# Mutating a minibinder against a KTSC domain-containing protein

The target is a KTSC domain-containing protein from *Methanoculleus*.

Target sequence: MSRRAGYIQRYRSYAYDSRGYSCQIVEVTIHGIRYGIRDGELRRALAGRGHARVEALRQDWRQYLDGTVGYANRSKSGRALVIDLAPGRRYSIAAESLRAVLSRKRSYASVIEVAPRPQKPGSTMQQTLAGIA

Starting binder: GPPGMTRAEILEEAAFIRTIMADNLRYIADHRRLIAKTRAAARRRGRRLSARDRRFIRFLRHMIRNYRDGYEDLRRERRAVLA

In silico complex, binder last:
Amino acid sequence: MSRRAGYIQRYRSYAYDSRGYSCQIVEVTIHGIRYGIRDGELRRALAGRGHARVEALRQDWRQYLDGTVGYANRSKSGRALVIDLAPGRRYSIAAESLRAVLSRKRSYASVIEVAPRPQKPGSTMQQTLAGIA
Amino acid sequence: GPPGMTRAEILEEAAFIRTIMADNLRYIADHRRLIAKTRAAARRRGRRLSARDRRFIRFLRHMIRNYRDGYEDLRRERRAVLA
Repeated sequence: MSRRAGYIQRYRSYAYDSRGYSCQIVEVTIHGIRYGIRDGELRRALAGRGHARVEALRQDWRQYLDGTVGYANRSKSGRALVIDLAPGRRYSIAAESLRAVLSRKRSYASVIEVAPRPQKPGSTMQQTLAGIA
Repeated sequence: GPPGMTRAEILEEAAFIRTIMADNLRYIADHRRLIAKTRAAARRRGRRLSARDRRFIRFLRHMIRNYRDGYEDLRRERRAVLA
């Protein structure tokens, strides 16, 4: 079952890391909660070169990254960026839509909640979530 | 309306865009509040804004502009969906 759970917009957001330095992030909103993905990690993941951390985004008097809560990976087909959030929630963003947003050709891309993969030993989802738990 | 969408799909899309637009307005208000807090803190110390504070305010203004531009793009896109 698929349903629209959030969105990603054209980014130019910043947050402080644990060392107190600002870094450029892309904000992803899922079920009304904002998360940050570091720009360089997102670009690598969308290119199929590893994963991107999905980090909690907090704001007291400054916006800052407050720990990894999930991972984003390109799908095997390359047609989607898949976000795995703890505990066991999965989301998908069409890669073409995400590229269009990042290149300023579209205003937003939808984040779709997707069914979790059936759990099998050694699965990519199980391996990714193990890093979170 | 847009080719290949049912009436229900069009209305659902327009409603979703409206939620993003509302979120953008909320983010703008939040960032304006942070600018005001930063300035008020400097006033309480009897000091000019520090270089660090000025960079932070510049960043917040940049974000406000981004959300405002996004709001206007979304408004145009919503109008097109409903046309």

Every structure and outcome described here was computed, and none was measured.

## Trial 1: Phe16→Leu/Asp73→Asn

In the starting binder, Phe16 on helix 1 lay against target Arg4, Gly6, Tyr7 and Tyr108, while Asp73 on helix 2 formed a salt bridge with target Arg10. Mutating both was predicted to be harmless but brought no gain, so the starting design was retained.

Leu16 touched target Arg4, Tyr108 and Ser110, and Asn73 gave up the salt bridge. A new one between binder Glu13 and target Arg106 may have offset the losses.

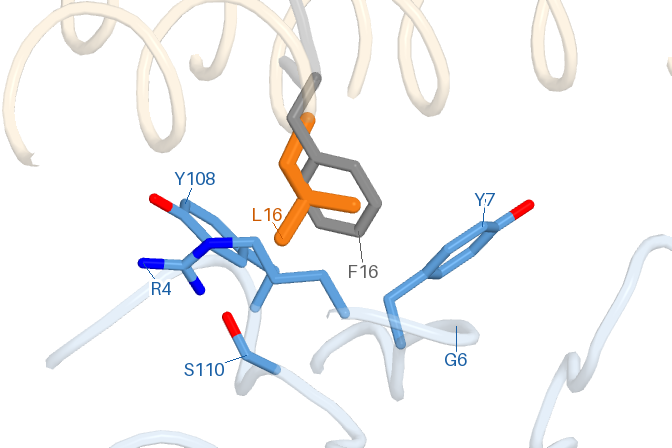
Phe16→Leu beside target Arg4, Gly6, Tyr7 and Tyr108, with the old side chain gray, the new one orange and target residues blue. Throughout, dashed lines are the polar contacts of just the one model drawn; a bond that most other predictions lack is treated as absent in the text.

## Trial 2: Asp23→Phe

Binder Asp23, on helix 1, rested on target Tyr7 and hydrogen-bonded to it. Phenylalanine here was predicted to diminish binding and was dropped.

The ring touched target Tyr7 and Gly32 but could not keep the hydrogen bond. A polar partner for the tyrosine seemed to be worth more than extra nonpolar surface.

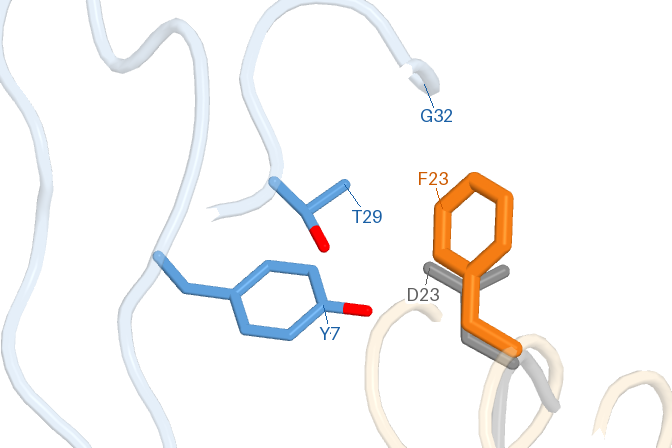
Asp23→Phe with target Tyr7, Thr29 and Gly32.

## Trial 3: Phe16→Met

This trial changed only binder Phe16, the ring spanning target Arg4, Gly6, Tyr7 and Tyr108. Predicted affinity was lower, and phenylalanine stayed.

Met16 no longer touched target Arg4, a contact that leucine had kept in trial 1. A flexible chain probably covered the arginine less well than a flat ring.

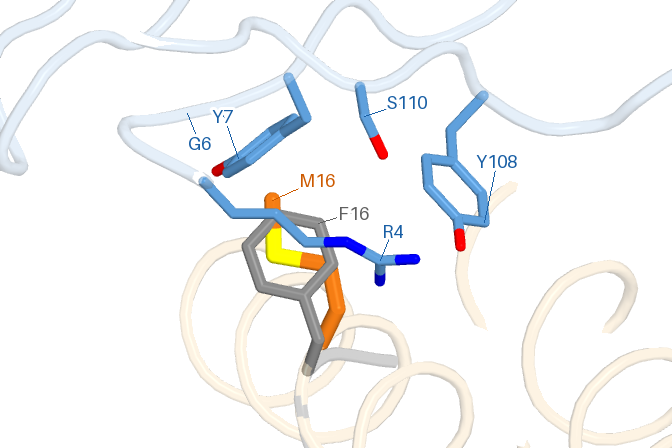
Phe16→Met with target Arg4, Gly6, Tyr7 and Tyr108.

## Trial 4: Phe16→Gln/Tyr67→Asn

Binder Phe16 was replaced again, together with Tyr67 on helix 2, which hydrogen-bonded to target Glu27. The pair was predicted to be harmful and was discarded.

Gln16 retained target Arg4 and Tyr108 but lost Gly6 and Tyr7. Asn67, apparently too short to reach target Glu27, only grazed Tyr11. Either loss could have been responsible.

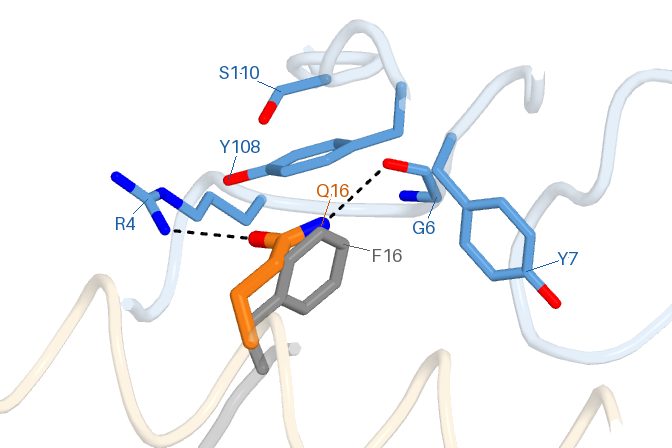
Phe16→Gln with target Arg4, Gly6, Tyr7 and Tyr108.

## Trial 5: Tyr27→Asn/Leu74→Arg

Binder Tyr27, on helix 1, hydrogen-bonded to target Tyr7 and leaned on Arg34. On helix 2, Leu74 sat against target Ser107 and Tyr108. The mutations were predicted to diminish binding sharply, and neither was kept.

The variant could not be placed reliably on the target, so its contacts were unknown. Removing a ring and putting a charge beside an already arginine-rich surface were both plausible causes.

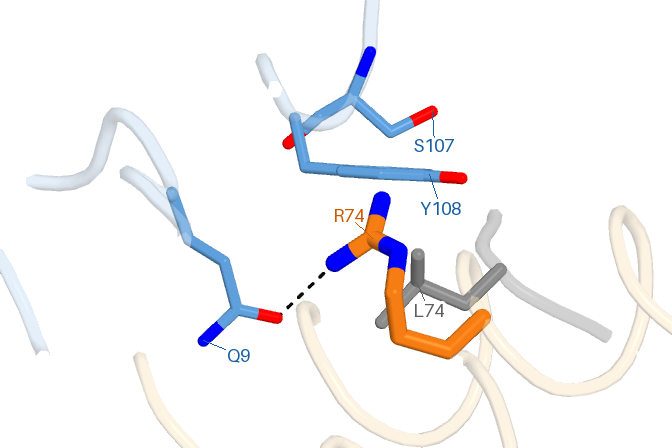
Leu74→Arg with target Gln9, Ser107 and Tyr108.

## Trial 6: Glu13→Asp/Ile20→Gln/Asp73→Gln/Glu77→Arg

Binder Glu13 and Asp73 formed salt bridges with target Arg4 and Arg10, respectively, and Glu77 hydrogen-bonded to target Ser107. Binder Ile20 nestled among target Tyr7, Gln9 and Tyr108. With these residues replaced, predicted affinity was far lower, and the variant was rejected.

No trustworthy binding arrangement emerged. The set made a nonpolar contact polar and shifted the binder toward positive charge, but those effects could not be separated.

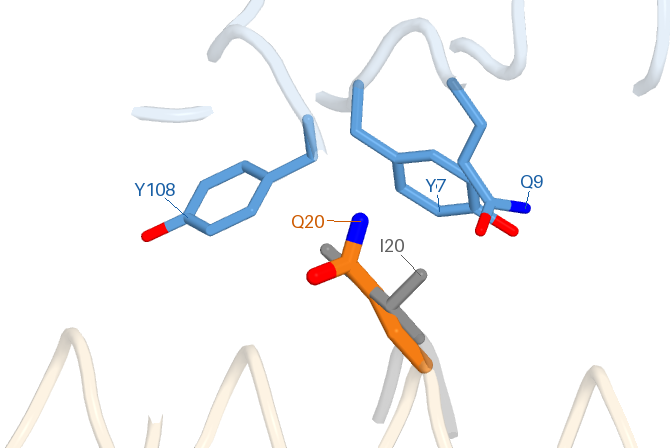
Ile20→Gln, overlaid on the earlier design's pose, with target Tyr7, Gln9 and Tyr108.

## Trial 7: Phe16→Tyr/Ile20→Leu/Tyr27→Phe/Phe56→Tyr

These conservative swaps involved binder Phe16 and Ile20 beside target Tyr7 and Tyr108, binder Tyr27 beside target Tyr7 and Arg34, and binder Phe56 on helix 2, against target Trp61 and Arg62. Together they were predicted to be harmful and were set aside.

Tyr16 and Tyr56 hydrogen-bonded to the target backbone at Gly6 and Asp60, respectively. However, Tyr16 and Phe27 both lost target Tyr7, and Leu20 lost Gln9. The new bonds apparently did not repay the looser fit along this target strand.

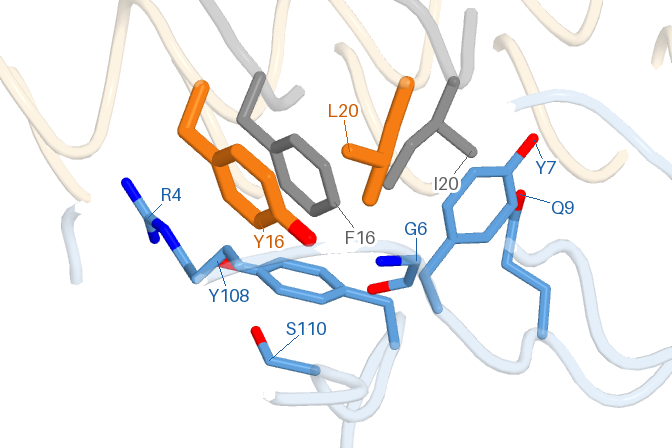
Phe16→Tyr/Ile20→Leu with target Arg4, Gly6, Tyr7, Gln9 and Tyr108.

## Trial 8: Glu13→Lys

Binder Glu13, on helix 1, paired with target Arg4 and hydrogen-bonded to Tyr108. Reversing its charge was predicted to be harmless, though without benefit, and glutamate remained.

Lys13 lost both polar interactions and simply lay against target Arg4. The salt bridge probably contributed little, as is common where water competes for charged groups.

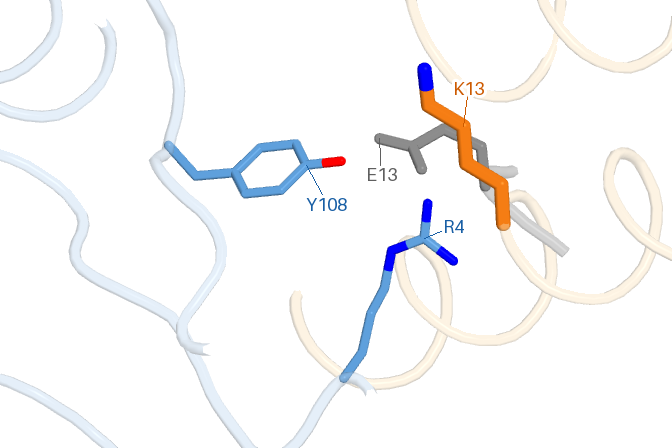
Glu13→Lys with target Arg4 and Tyr108.

## Trial 9: Phe16→Leu/Ile20→Leu/Leu34→Ile/Arg52→Val

Binder Phe16 and Ile20, both against target Tyr7 and Tyr108, were changed along with Leu34 and Arg52, both against target Trp61. Leu34 also touched target Gln59. Predicted affinity was lower, so the starting design still stood.

Leu16 lost target Gly6 and Tyr108, Leu20 lost Gln9, and Ile34 lost Gln59. Val52 made no lasting contact, and binder Asn24 no longer hydrogen-bonded to target Gln9. Small losses may have accumulated.

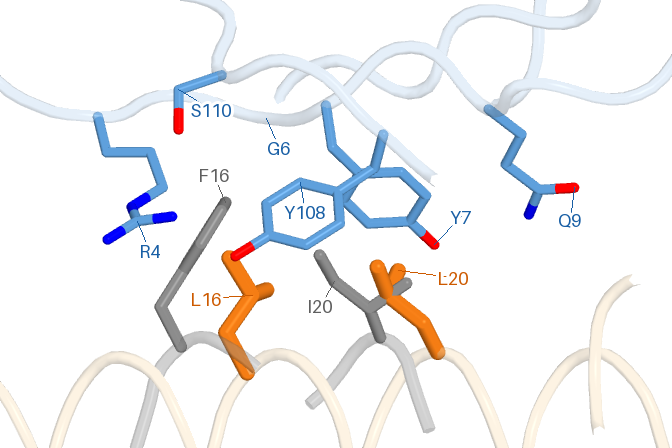
Phe16→Leu/Ile20→Leu with target Arg4, Gly6, Tyr7, Gln9 and Tyr108.

## Trial 10: Leu34→Gln/Met63→Gln

Binder Leu34, on helix 1, touched target Gln59 and Trp61, while Met63, on helix 2, lay over target Arg12 and Ser13. Glutamine at both positions was predicted to boost binding, and this became the best design so far.

Binder Gln63 hydrogen-bonded to target Glu27, whereas Gln34 had no persistent partner. Binder Phe59 also reached target Gln59. An amide plausibly suited the polar surface facing position 63 better than methionine, although neither mutation was tested alone.

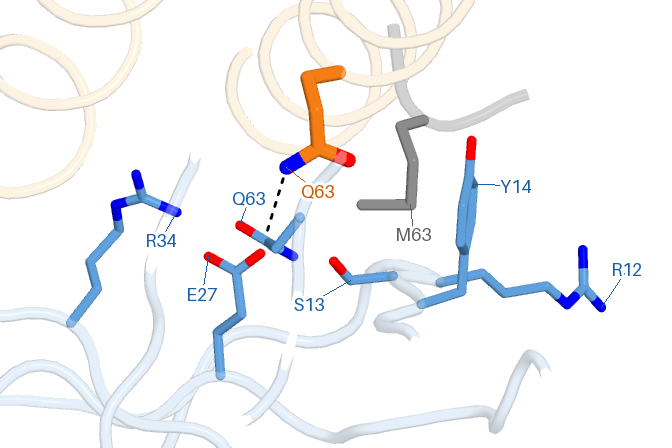
Met63→Gln with target Arg12, Ser13, Tyr14 and Glu27.

## Trial 11: Ile17→Gln/Asp23→Glu/Arg52→Tyr/Tyr67→Gln

In the best design so far, binder Ile17 touched target Tyr108, Asp23 bonded to target Tyr7, and Arg52 lay on target Trp61. Binder Tyr67 touched target Tyr11 and hydrogen-bonded to Arg34. The combination was predicted to be very harmful and was abandoned.

Gln17 and Glu23 kept their predecessors' partners. Tyr52 exchanged target Trp61 for a hydrogen bond to Arg62, and Gln67 bonded to target Tyr11 instead of Arg34. These modest shifts did not readily explain so large a drop.

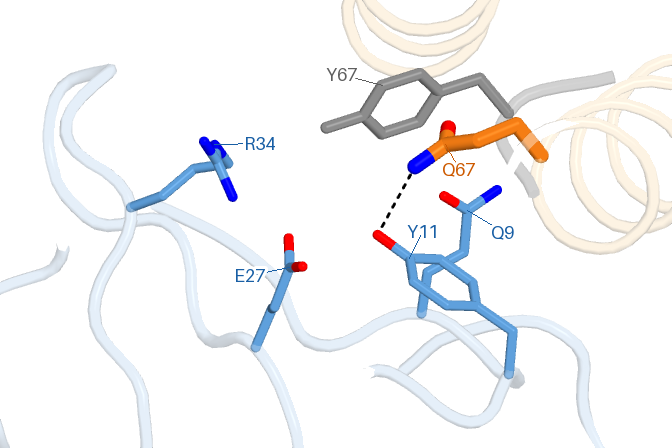
Tyr67→Gln with target Tyr11, Glu27 and Arg34.

## Trial 12: Phe56→Leu

Binder Phe56 now rested on the target loop at Asp60 and Trp61. Leucine was predicted to be helpful and was carried forward with the glutamines of trial 10.

Leu56 touched target Trp61 and Arg62. Nearby, binder Gln34 reached target Trp61, Phe59 reached target Tyr16, and binder Gln63 switched its hydrogen bond from target Glu27 to Ser13. Removing the bulky ring may have let the neighboring side chains settle more comfortably.

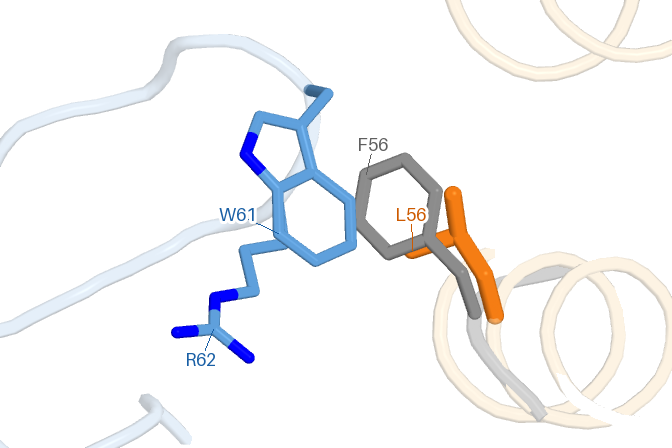
Phe56→Leu, with the old binder overlaid on the new pose, beside target Trp61 and Arg62.

## Trial 13: His31→Glu/Glu77→Leu

Binder His31, on helix 1, hydrogen-bonded to target Gln59. Binder Glu77 formed a salt bridge with target Arg106, hydrogen-bonded to Ser107 and touched Tyr108. Predicted affinity was essentially unchanged, and the pair was not adopted.

Glu31 only brushed target Gln59, and Leu77 kept just Tyr108. The lost polar interactions were perhaps dispensable, or were offset when binder Asp73 took up a hydrogen bond to target Ser107.

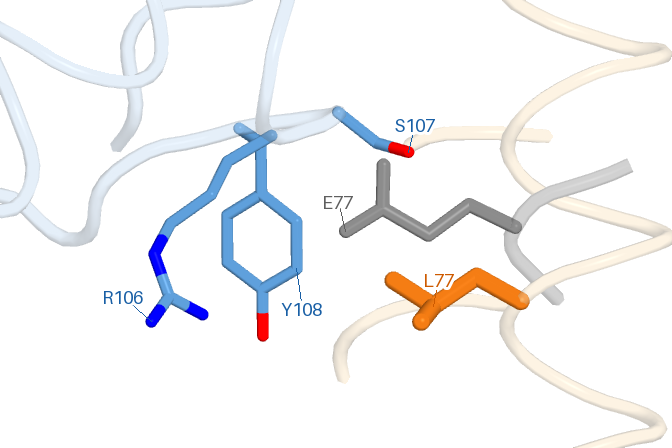
Glu77→Leu with target Arg106, Ser107 and Tyr108.

## Trial 14: Glu13→Asp/Phe16→Leu/Ile20→Val/Gln63→Arg

Binder Glu13, Phe16 and Ile20 all contacted target Tyr108, while binder Gln63 hydrogen-bonded to target Ser13 and the backbone of Tyr14. These mutations were predicted to diminish binding greatly and were not retained.

Asp13 and Val20 lost target Tyr108, and Leu16 lost Gly6 and Tyr7. Arg63 gained a salt bridge with target Glu27, but lost the backbone bond and approached the positive charge of target Arg34. Thinner packing, repulsion or both may have outweighed the new bridge.

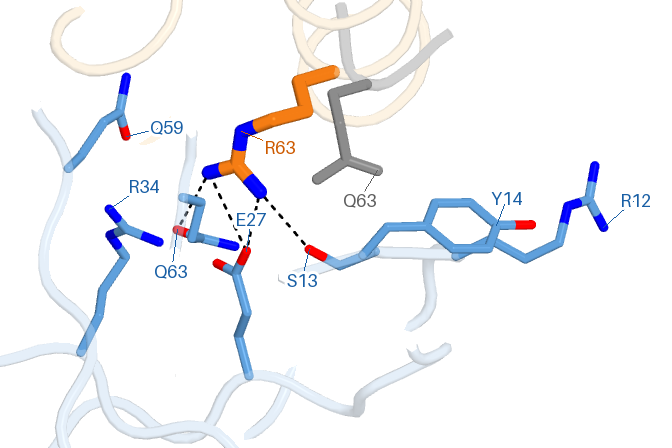
Gln63→Arg with target Ser13, Tyr14, Glu27 and Arg34.

## Trial 15: Asn24→Thr/Ala51→Pro/Leu74→Val/Glu77→Leu

Binder Asn24 hydrogen-bonded to target Gln9, and Ala51 had no regular target partner. Binder Leu74 and Glu77 both contacted target Ser107 and Tyr108, with Glu77 also bridging to Arg106. Predicted affinity was higher, and the whole set entered the best design so far.

Thr24 preserved the hydrogen bond, Pro51 stayed clear of the target, Val74 made only glancing contact, and Leu77 lay on target Tyr108. Binder Asn66, Tyr67 and Asp73 gained packing against target Arg12, Tyr11 and Arg10, respectively. Helix 2 may have seated better on that loop, but no single mutation could be credited.

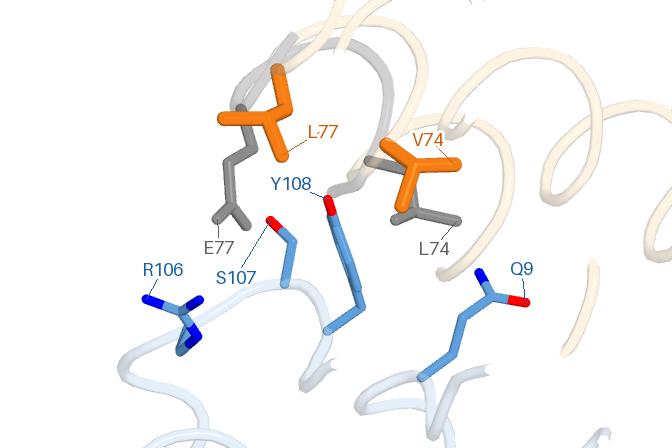
Leu74→Val/Glu77→Leu with target Gln9, Arg106, Ser107 and Tyr108.

## Trial 16: Glu12→Asn/Leu56→Glu

Binder Glu12 skimmed target Arg4, and Leu56 lay against target Trp61 and Arg62. The pair was predicted to be harmless, with no advantage, and was left out.

Asn12 stayed peripheral and Glu56 made only slight contact, while binder Gln34 hydrogen-bonded to the backbone of target Trp61. This suggested that the gain in trial 12 owed more to removing phenylalanine than to leucine's own packing.

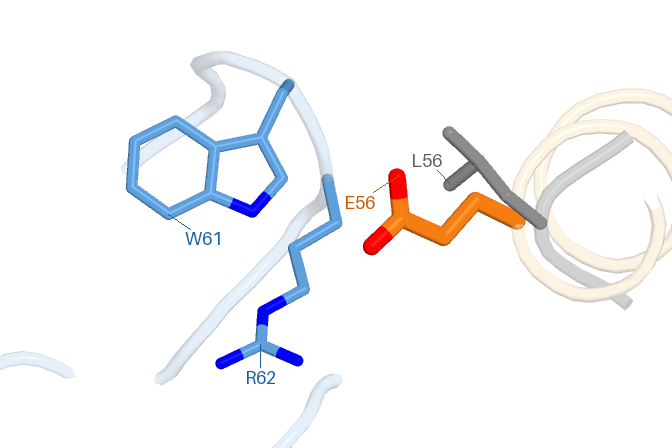
Leu56→Glu with target Trp61 and Arg62.

## Trial 17: Ile20→Leu

Binder Ile20 sat among target Tyr7, Gln9 and Tyr108. Its isomer left predicted affinity about the same, so isoleucine stayed.

Leu20 touched the same residues, although binder Phe16, Ile17 and Asp23 each lost some packing. In this background, the site seemed to accept either branching pattern.

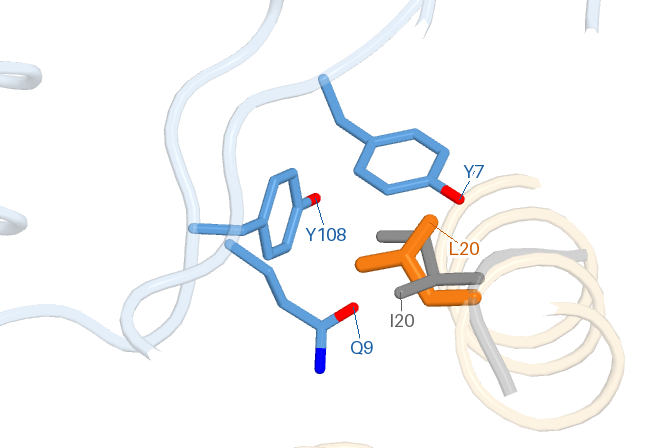
Ile20→Leu with target Tyr7, Gln9 and Tyr108.

## Trial 18: His62→Ile

Binder His62, on helix 2, leaned on target Tyr14. Isoleucine was predicted neither to boost nor to diminish binding and was not taken up.

Ile62 made no sustained contact. Histidine's contribution was probably minor, since binder Phe59 and Gln63 also covered target Tyr14.

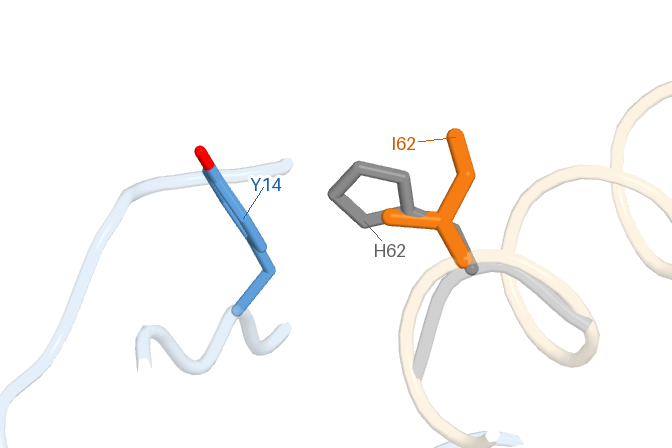
His62→Ile with target Tyr14.

## The resulting design

The best design overall came from trial 15 and carried Asn24→Thr/Leu34→Gln/Ala51→Pro/Phe56→Leu/Met63→Gln/Leu74→Val/Glu77→Leu. Its interface was modelled with confidence, and its predicted affinity was far higher than that of the starting binder.

Final binder: GPPGMTRAEILEEAAFIRTIMADTLRYIADHRRQIAKTRAAARRRGRRLSPRDRRLIRFLRHQIRNYRDGYEDVRRLRRAVLA

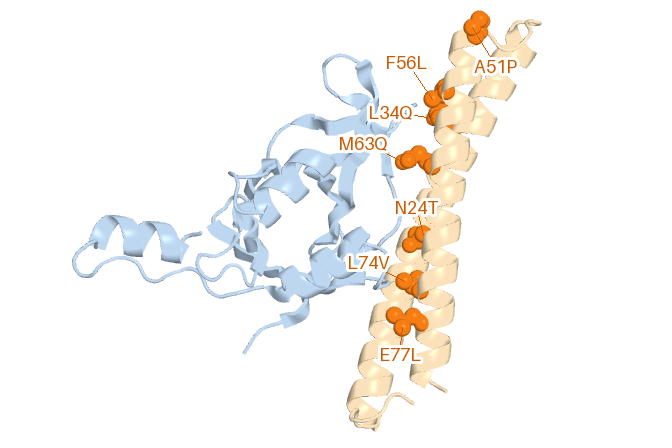
The final complex, with the target pale blue, the binder pale orange and side chains that differ from the start as orange spheres.

## What the predictions favor

On binder helix 1, the predictions favored nonpolar packing around target Tyr7 and Tyr108, with phenylalanine at 16 and isoleucine or leucine at 20. Polar partners lay alongside: binder Asp23 for target Tyr7 and Thr24 for target Gln9. The binder's Tyr27 covered target Arg34.

On helix 2, the favored design met the polar target surface with hydrogen-bonding side chains. Binder Gln63 engaged target Ser13 and Tyr14, Asn66 the backbone of target Arg12, and Tyr67 target Glu27, Arg34 and Gln63. Binder Phe59 covered target Tyr14 and Tyr16, while leucine was preferable to phenylalanine at 56, beside target Trp61. Binder positions 13 and 62 tolerated the single substitutions tried.

The clearest choices to avoid were methionine at binder position 16 and phenylalanine at 23. Replacing binder Tyr27 or Tyr67, or introducing arginine at 63, 74 or 77, also accompanied lower predicted affinity, though only in combination with other mutations. Across the trials, an added hydrogen bond or salt bridge was no guarantee of better predicted binding when the surrounding fit was lost.